# Minibinder swaps against a conjugal transfer protein

The target was a conjugal transfer protein from Pseudomonadota.

Target sequence: MKRTLLFSVLVFSGASSMSVAQAKDPCQSLMCMAGMAVSGGTSGGCDNAVSDFFGINVFKRGSFRKNATSDARKSFLEQCPGAEQNQSQIDTIISAFGGTRR

Starting binder sequence: PLYQVENYALLDAERDSDGNITLILQALPDGEDGDENQDFIVINRITFSAKDGEIIGVQNYALYPDGSLEQIPIYIYDDEDLEQIAELYRAVQ

Co-folded model of the target and the binder:
């Protein structure tokens, strides 16, 4: 089910994978979002990492899906190696921002 | 709409010079998650190959009251969605 969600991202407008040179960095997003959750703002250098996190928005039929979005954002942060050691931070970030559209 | 099934309304269909057909759909809310609080409608553009009838392009948008479009990064199509979309495709061939 959750893996299907990620692969349904195959929305591939798909072969329009125009240039995948702009790979997202879940570790930078984890660090930047953890700081945002604590202080309410972002430092310089975090604009892309914050945009990568909030750019994950899951829709189905006519609706934005808050729970699916939260799950997808959590899975993204968990791609950072060693994420189990940071699970408390991930949980905090997802509690604050997991289902929120910016 | 030109044609409607349970979860999608066909708004328009476009044909290119190669015979490929793009369906312009409105995805209809299914009555739960956030429907009453959202102020946009969802538009799907789905392109079918004239060669074999397979889907070769998908673009999904949120259309806001001010007329702006936001590209949706992740849209889920389950088997029921794909069956309904295939029905709409057959209707415009």

All structures and binding effects described here were predicted by computation, and none was measured.

## Around the target's Phe59 to Phe64

The first mutant changed the binder's leucine 28 to tyrosine, at a loop position whose backbone hydrogen-bonded to that of the target's Gly62. It was predicted to bind more weakly than the template, meaning the best design so far. Tyr28 only grazed the target's Arg61, the binder shifted, and its Ala27 and Asp30 lost their packing against that arginine. New contacts with the target's Ser63 apparently did not compensate.

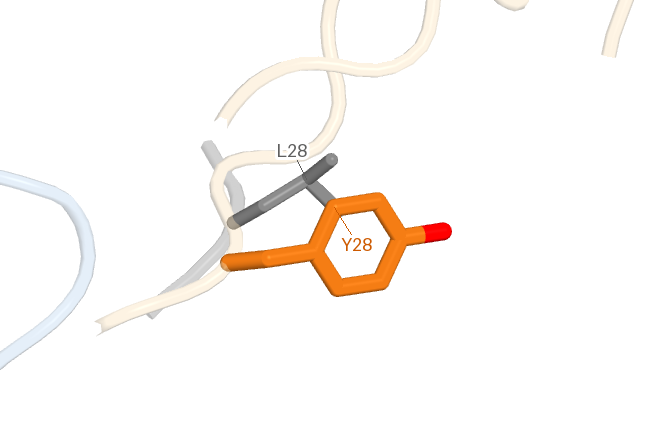
Leucine 28 to tyrosine, with no target residue near enough to draw; close-ups show old side chains in gray, new ones in orange and target residues in blue. Here and below, any dashes link polar atoms that lie close in one sampled model; the text counts only contacts that most of the models share.

The binder's strand residue Ile76 touched the target's Leu5, Val58 and Lys60 and shared a backbone hydrogen bond with Phe59. Swapping isoleucine 76 to phenylalanine was predicted to destabilize the complex. The mutant could not be placed reliably, so a poor fit for the ring was only a guess.

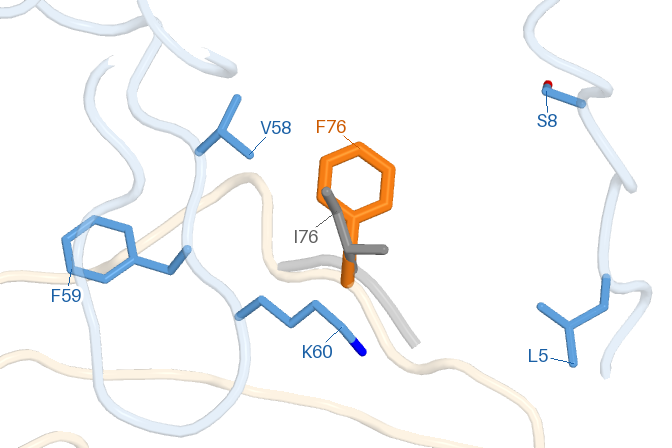
Isoleucine 76 to phenylalanine, with the target's Leu5, Ser8, Val58, Phe59 and Lys60.

Next came glutamine 38 to phenylalanine, removing a loop side chain that hydrogen-bonded to the target backbone at Gly62 and Phe64. The modelled interface deteriorated, and no dependable binding arrangement emerged. A phenyl ring cannot replace an amide's hydrogen bonds, which may explain the loss.

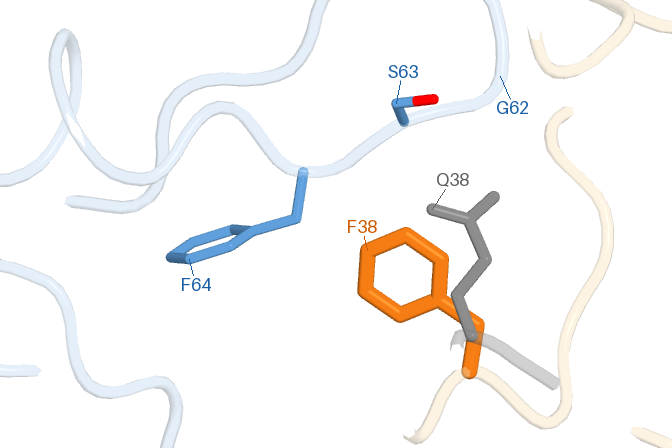
Glutamine 38 to phenylalanine, with the target's Gly62, Ser63 and Phe64.

In another binder loop, Asn7 rested against the target's Arg61. With asparagine 7 to phenylalanine, the binder was predicted to bind more tightly, and this mutant became the template. Phe7 kept the same partner. An aromatic face can cover an arginine's aliphatic stem or attract its positive charge, so the ring plausibly made more of an existing contact.

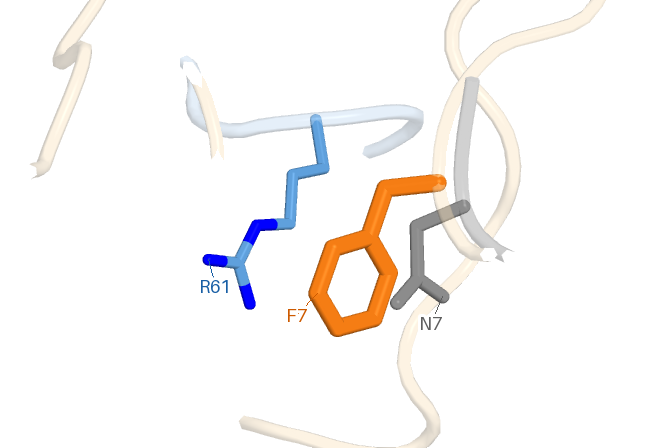
Asparagine 7 to phenylalanine, with the target's Arg61.

## The strand pairing and the surface beside Phe59

In this template, the binder's Ile76 lay against the target's Val58 and Lys60 and still bonded to the Phe59 backbone. The isoleucine 76 to tyrosine mutant was predicted to bind more weakly. Tyr76 retained Val58 and the backbone bond but lost Lys60, while the binder's Leu28, Pro73 and Ile74 also lost contacts. Despite new interactions with the target's Arg65, Lys66 and Ala68, the ring seemed to seat the strand less well.

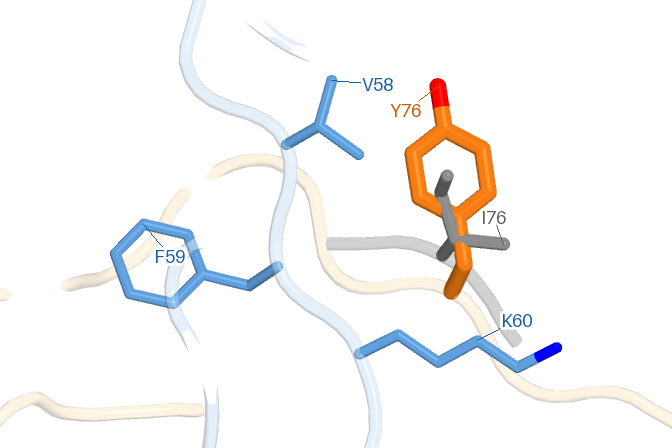
Isoleucine 76 to tyrosine, with the target's Val58, Phe59 and Lys60.

The swap of isoleucine 72 to tryptophan enlarged a binder loop residue that leaned on the target's Phe59. It was predicted to destabilize the complex severely. With no trustworthy placement to inspect, crowding by the large indole was plausible but unconfirmed.

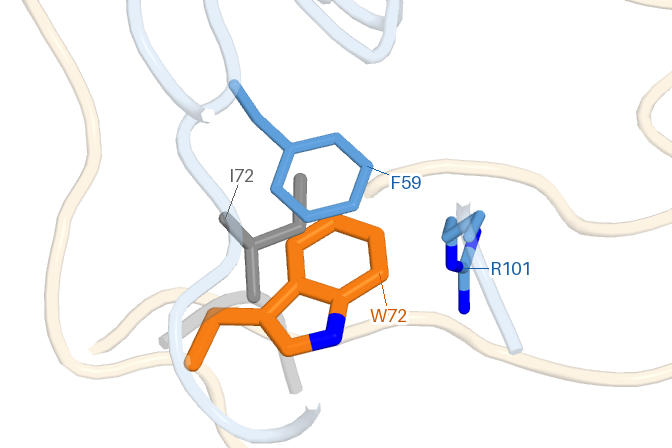
Isoleucine 72 to tryptophan, with the target's Phe59 and Arg101.

Changing valine 42 to threonine preserved the shape of a binder strand residue that touched the target's Gly62. The modelled interface deteriorated sharply, leaving the binder's position uncertain. Threonine trades a methyl for a hydroxyl, and burying that polar group without a partner may have been costly.

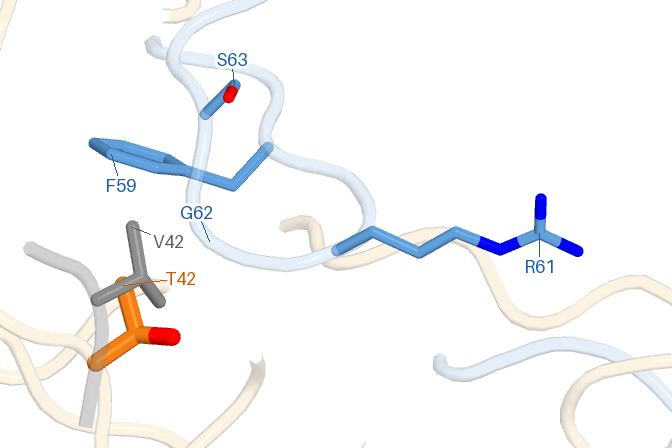
Valine 42 to threonine, with the target's Phe59, Arg61, Gly62 and Ser63.

The binder's Tyr75 spanned the target's Phe59, Lys60 and Arg61 and hydrogen-bonded to the Arg61 backbone. Swapping tyrosine 75 to isoleucine left predicted binding about the same, so the template stayed. Ile75 kept only Phe59, and its neighbours Pro73 and Ile74 lost their contacts. Gains from the binder's Glu32, Asp33 and Asp35 to the target's Arg65, Ala68 and Lys66 may have offset this.

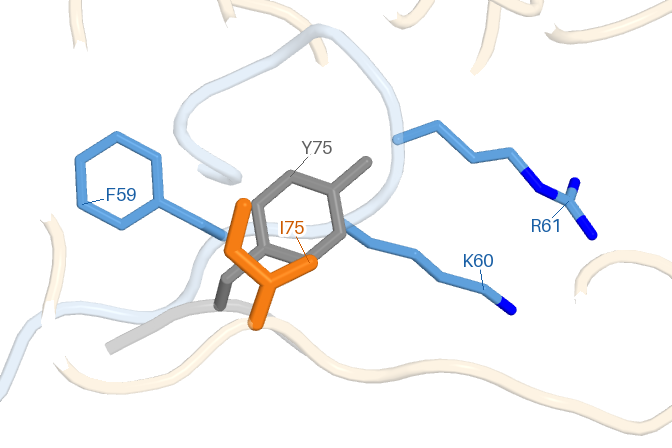
Tyrosine 75 to isoleucine, with the target's Phe59, Lys60 and Arg61.

Just before that strand, the binder's Pro73 sat against the target's Asn57. The swap of proline 73 to glutamate was predicted to stabilize the complex and was carried forward alongside Phe7. Glu73 merely brushed the target's Leu10, which explained little. Replacing proline frees a backbone NH and relaxes the loop's geometry, and either might have helped.

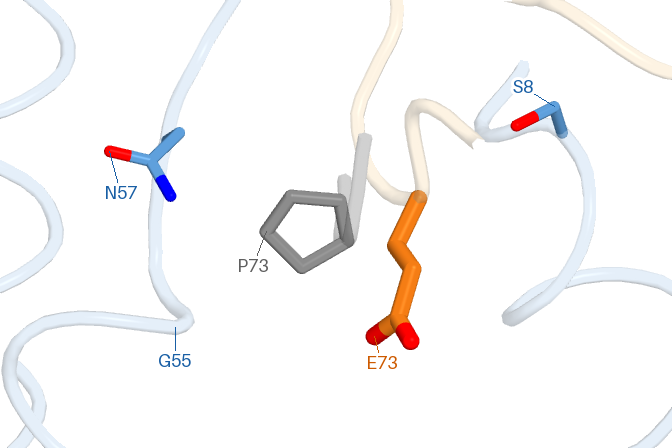
Proline 73 to glutamate, with the target's Ser8, Gly55 and Asn57.

Isoleucine 74 to valine trimmed a binder strand residue that contacted the target's Val58 and paired with the Phe59 backbone. This mutant was predicted to bind more weakly. Both interactions survived, but the binder moved, suggesting that isoleucine's extra carbon helped hold it in place.

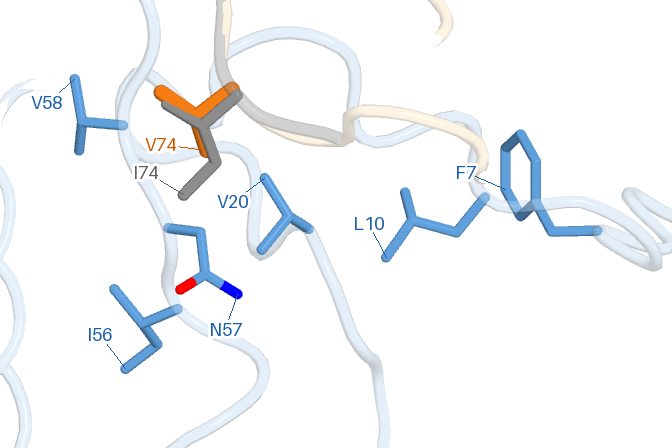
Isoleucine 74 to valine, with the target's Phe7, Leu10, Val20, Ile56, Asn57 and Val58.

## The edge of the binder's sheet

The binder's strand residue Ile56 had no consistent target contact. With isoleucine 56 to methionine, the modelled interface was essentially unchanged, and the swap was not kept. Met56 found no lasting partner either, probably because the position lay too far from the target.

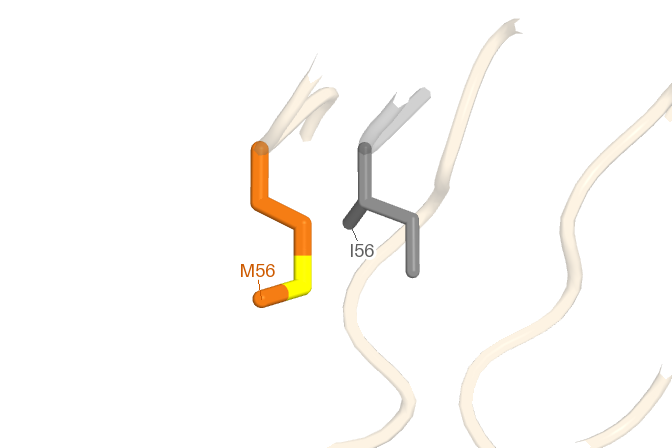
Isoleucine 56 to methionine, with no target residue near enough to draw.

Next door, glycine 57 to leucine added a side chain where the binder just skimmed the target's Phe12. Predicted binding stayed about level, and the template was retained. Leu57 made no persistent contact, so its added hydrophobic surface apparently went unused.

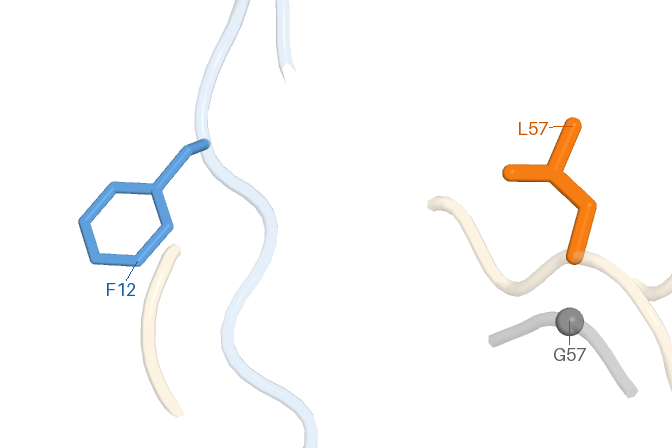
Glycine 57 to leucine, with the target's Phe12.

## Arg61 and the paired strand

The binder's Ala27, in a strand, nestled against the target's Arg61. The alanine 27 to tryptophan mutant was predicted to bind far more weakly. Trp27 touched Arg61 and Gly62 and hydrogen-bonded to the Arg61 backbone, but the binder's Leu28 lost its bond to Gly62 and Tyr75 lost its packing against Arg61. The indole probably made its contacts by displacing more useful ones.

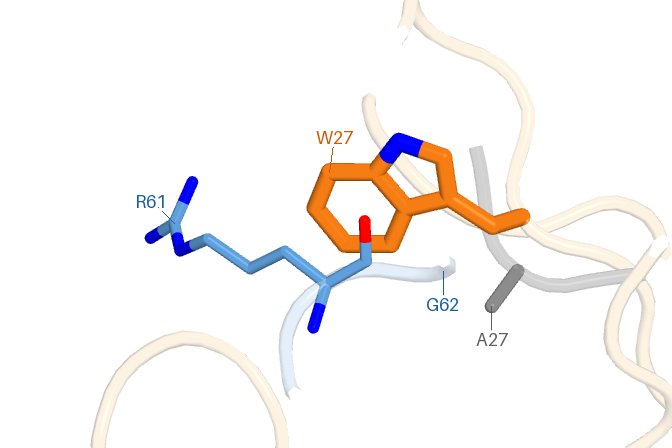
Alanine 27 to tryptophan, with the target's Arg61 and Gly62.

Isoleucine 76 to glutamate put a charge where the binder met the target's Val58, Lys60 and Phe59 backbone. The modelled interface deteriorated badly. Glu76 scarcely reached Lys60, the binder shifted, and neither residue 74 nor 76 paired with Phe59 any longer. Together with the aromatic mutants, this suggested a need for a compact, nonpolar side chain, even beside a lysine.

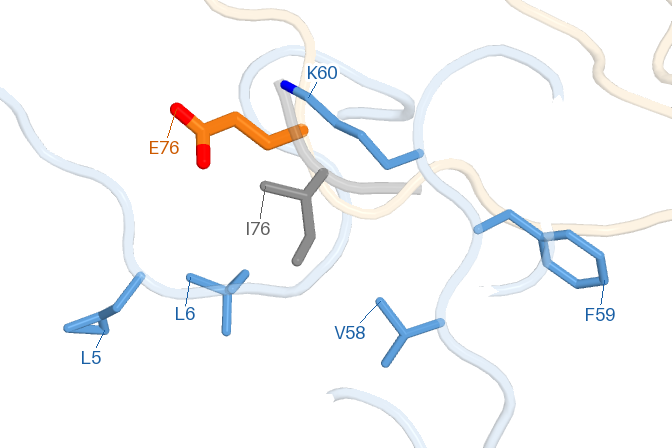
Isoleucine 76 to glutamate, with the target's Leu5, Leu6, Val58, Phe59 and Lys60.

Swapping glutamate 73 to aspartate shortened the binder residue that brushed the target's Leu10. It was predicted to destabilize the complex. Asp73 faintly touched the target's Phe7, while the binder lost the bond from Leu28 to Gly62 and the packing of Tyr75 against Arg61, though Tyr75 gained a bond to Gly62. Negative charge alone thus seemed insufficient; length or backbone preference may have mattered.

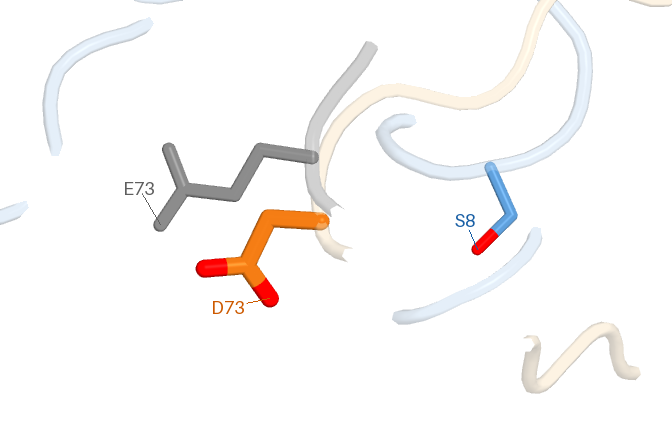
Glutamate 73 to aspartate, with the target's Ser8.

With isoleucine 74 to serine, the binder residue lying against the target's Val58 and bonded to Phe59 became small and polar. The mutant was predicted to bind more weakly. As with valine, both interactions remained but the binder slid, again suggesting that hydrophobic bulk steadied the strand.

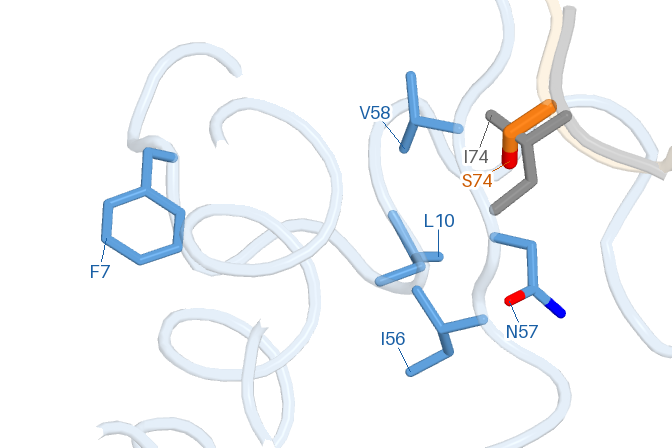
Isoleucine 74 to serine, with the target's Phe7, Leu10, Ile56, Asn57 and Val58.

## Beside the target's Phe59 and Arg101

Alanine 62 to leucine extended a binder strand residue that had no regular target contact. The modelled interface improved, and this mutant became the template. Leu62 reached the target's Phe59, probably burying more of its ring, which apparently outweighed losing the bond from the binder's Gln38 to the target's Phe64.

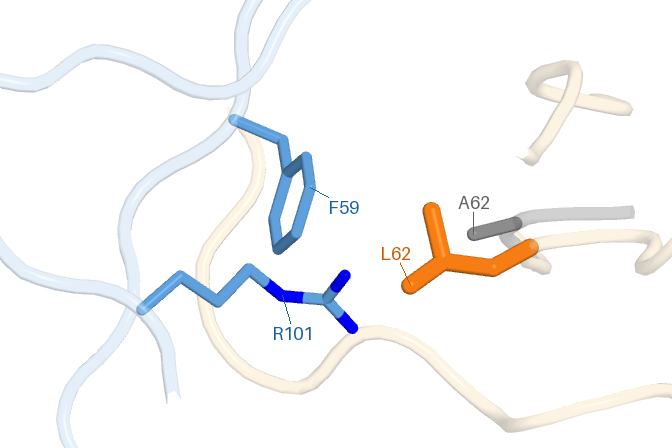
Alanine 62 to leucine, with the target's Phe59 and Arg101.

The binder's strand residue Glu70 formed a salt bridge with the target's Arg101. Changing glutamate 70 to serine had little effect on predicted binding and was not adopted. Ser70 had no stable partner, but the binder's Phe40 now touched Arg101. Either that compensated, or the salt bridge had contributed little.

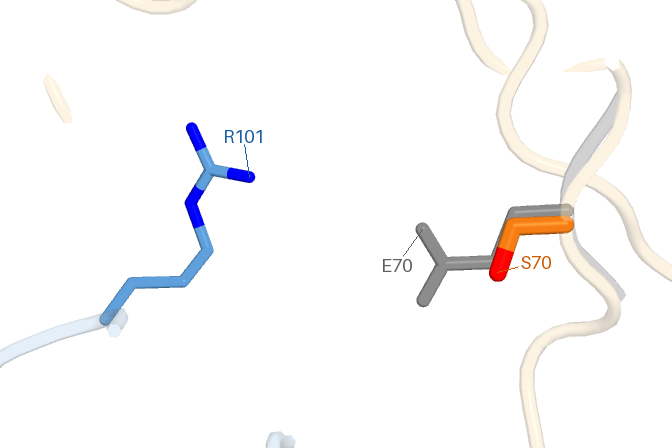
Glutamate 70 to serine, with the target's Arg101.

## What the target wants from a binder

The best design combined asparagine 7 to phenylalanine, proline 73 to glutamate and alanine 62 to leucine. It was predicted to bind far more tightly than the starting binder, with a confidently modelled interface in which Glu73 formed a backbone hydrogen bond with the target's Leu10.

Final binder sequence: PLYQVEFYALLDAERDSDGNITLILQALPDGEDGDENQDFIVINRITFSAKDGEIIGVQNYLLYPDGSLEQIEIYIYDDEDLEQIAELYRAVQ

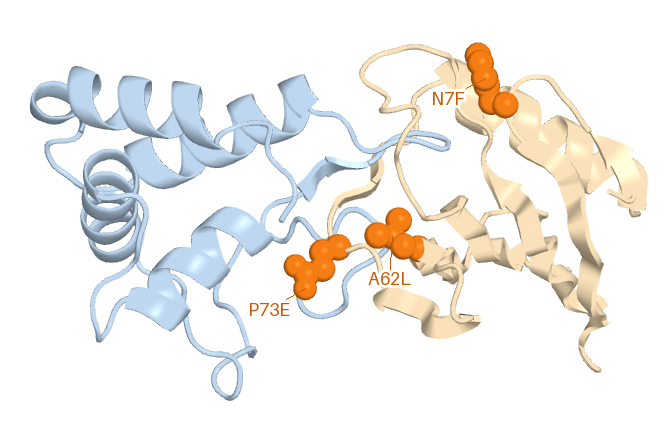
The whole final complex, with the target pale blue, the binder pale orange and side chains that differ from the start as orange spheres.

The predictions favored a binder strand paired with the target's Phe59 backbone, with isoleucine at 74 and 76 against Val58 and glutamate just before it at 73. Around the Phe59 ring they favored aliphatic side chains, Leu62 and Ile72, alongside the binder's Phe40. The target's Arg61 suited an aromatic residue at binder position 7 and a small one at 27. The binder's Asp30, Asp78, Glu80 and Asp81 also formed salt bridges with it, though these were never varied. The target's Gly62 was best met by the Leu28 backbone, a hydrogen-bonding Gln38 and a nonpolar Val42.

The predictions argued against large rings at binder positions 27, 28, 38, 72 and 76, a hydroxyl at 42, a negative charge at 76, and shorter side chains at 73 or 74. Positions 56, 57, 70 and 75 tolerated the swaps tried without a clear gain.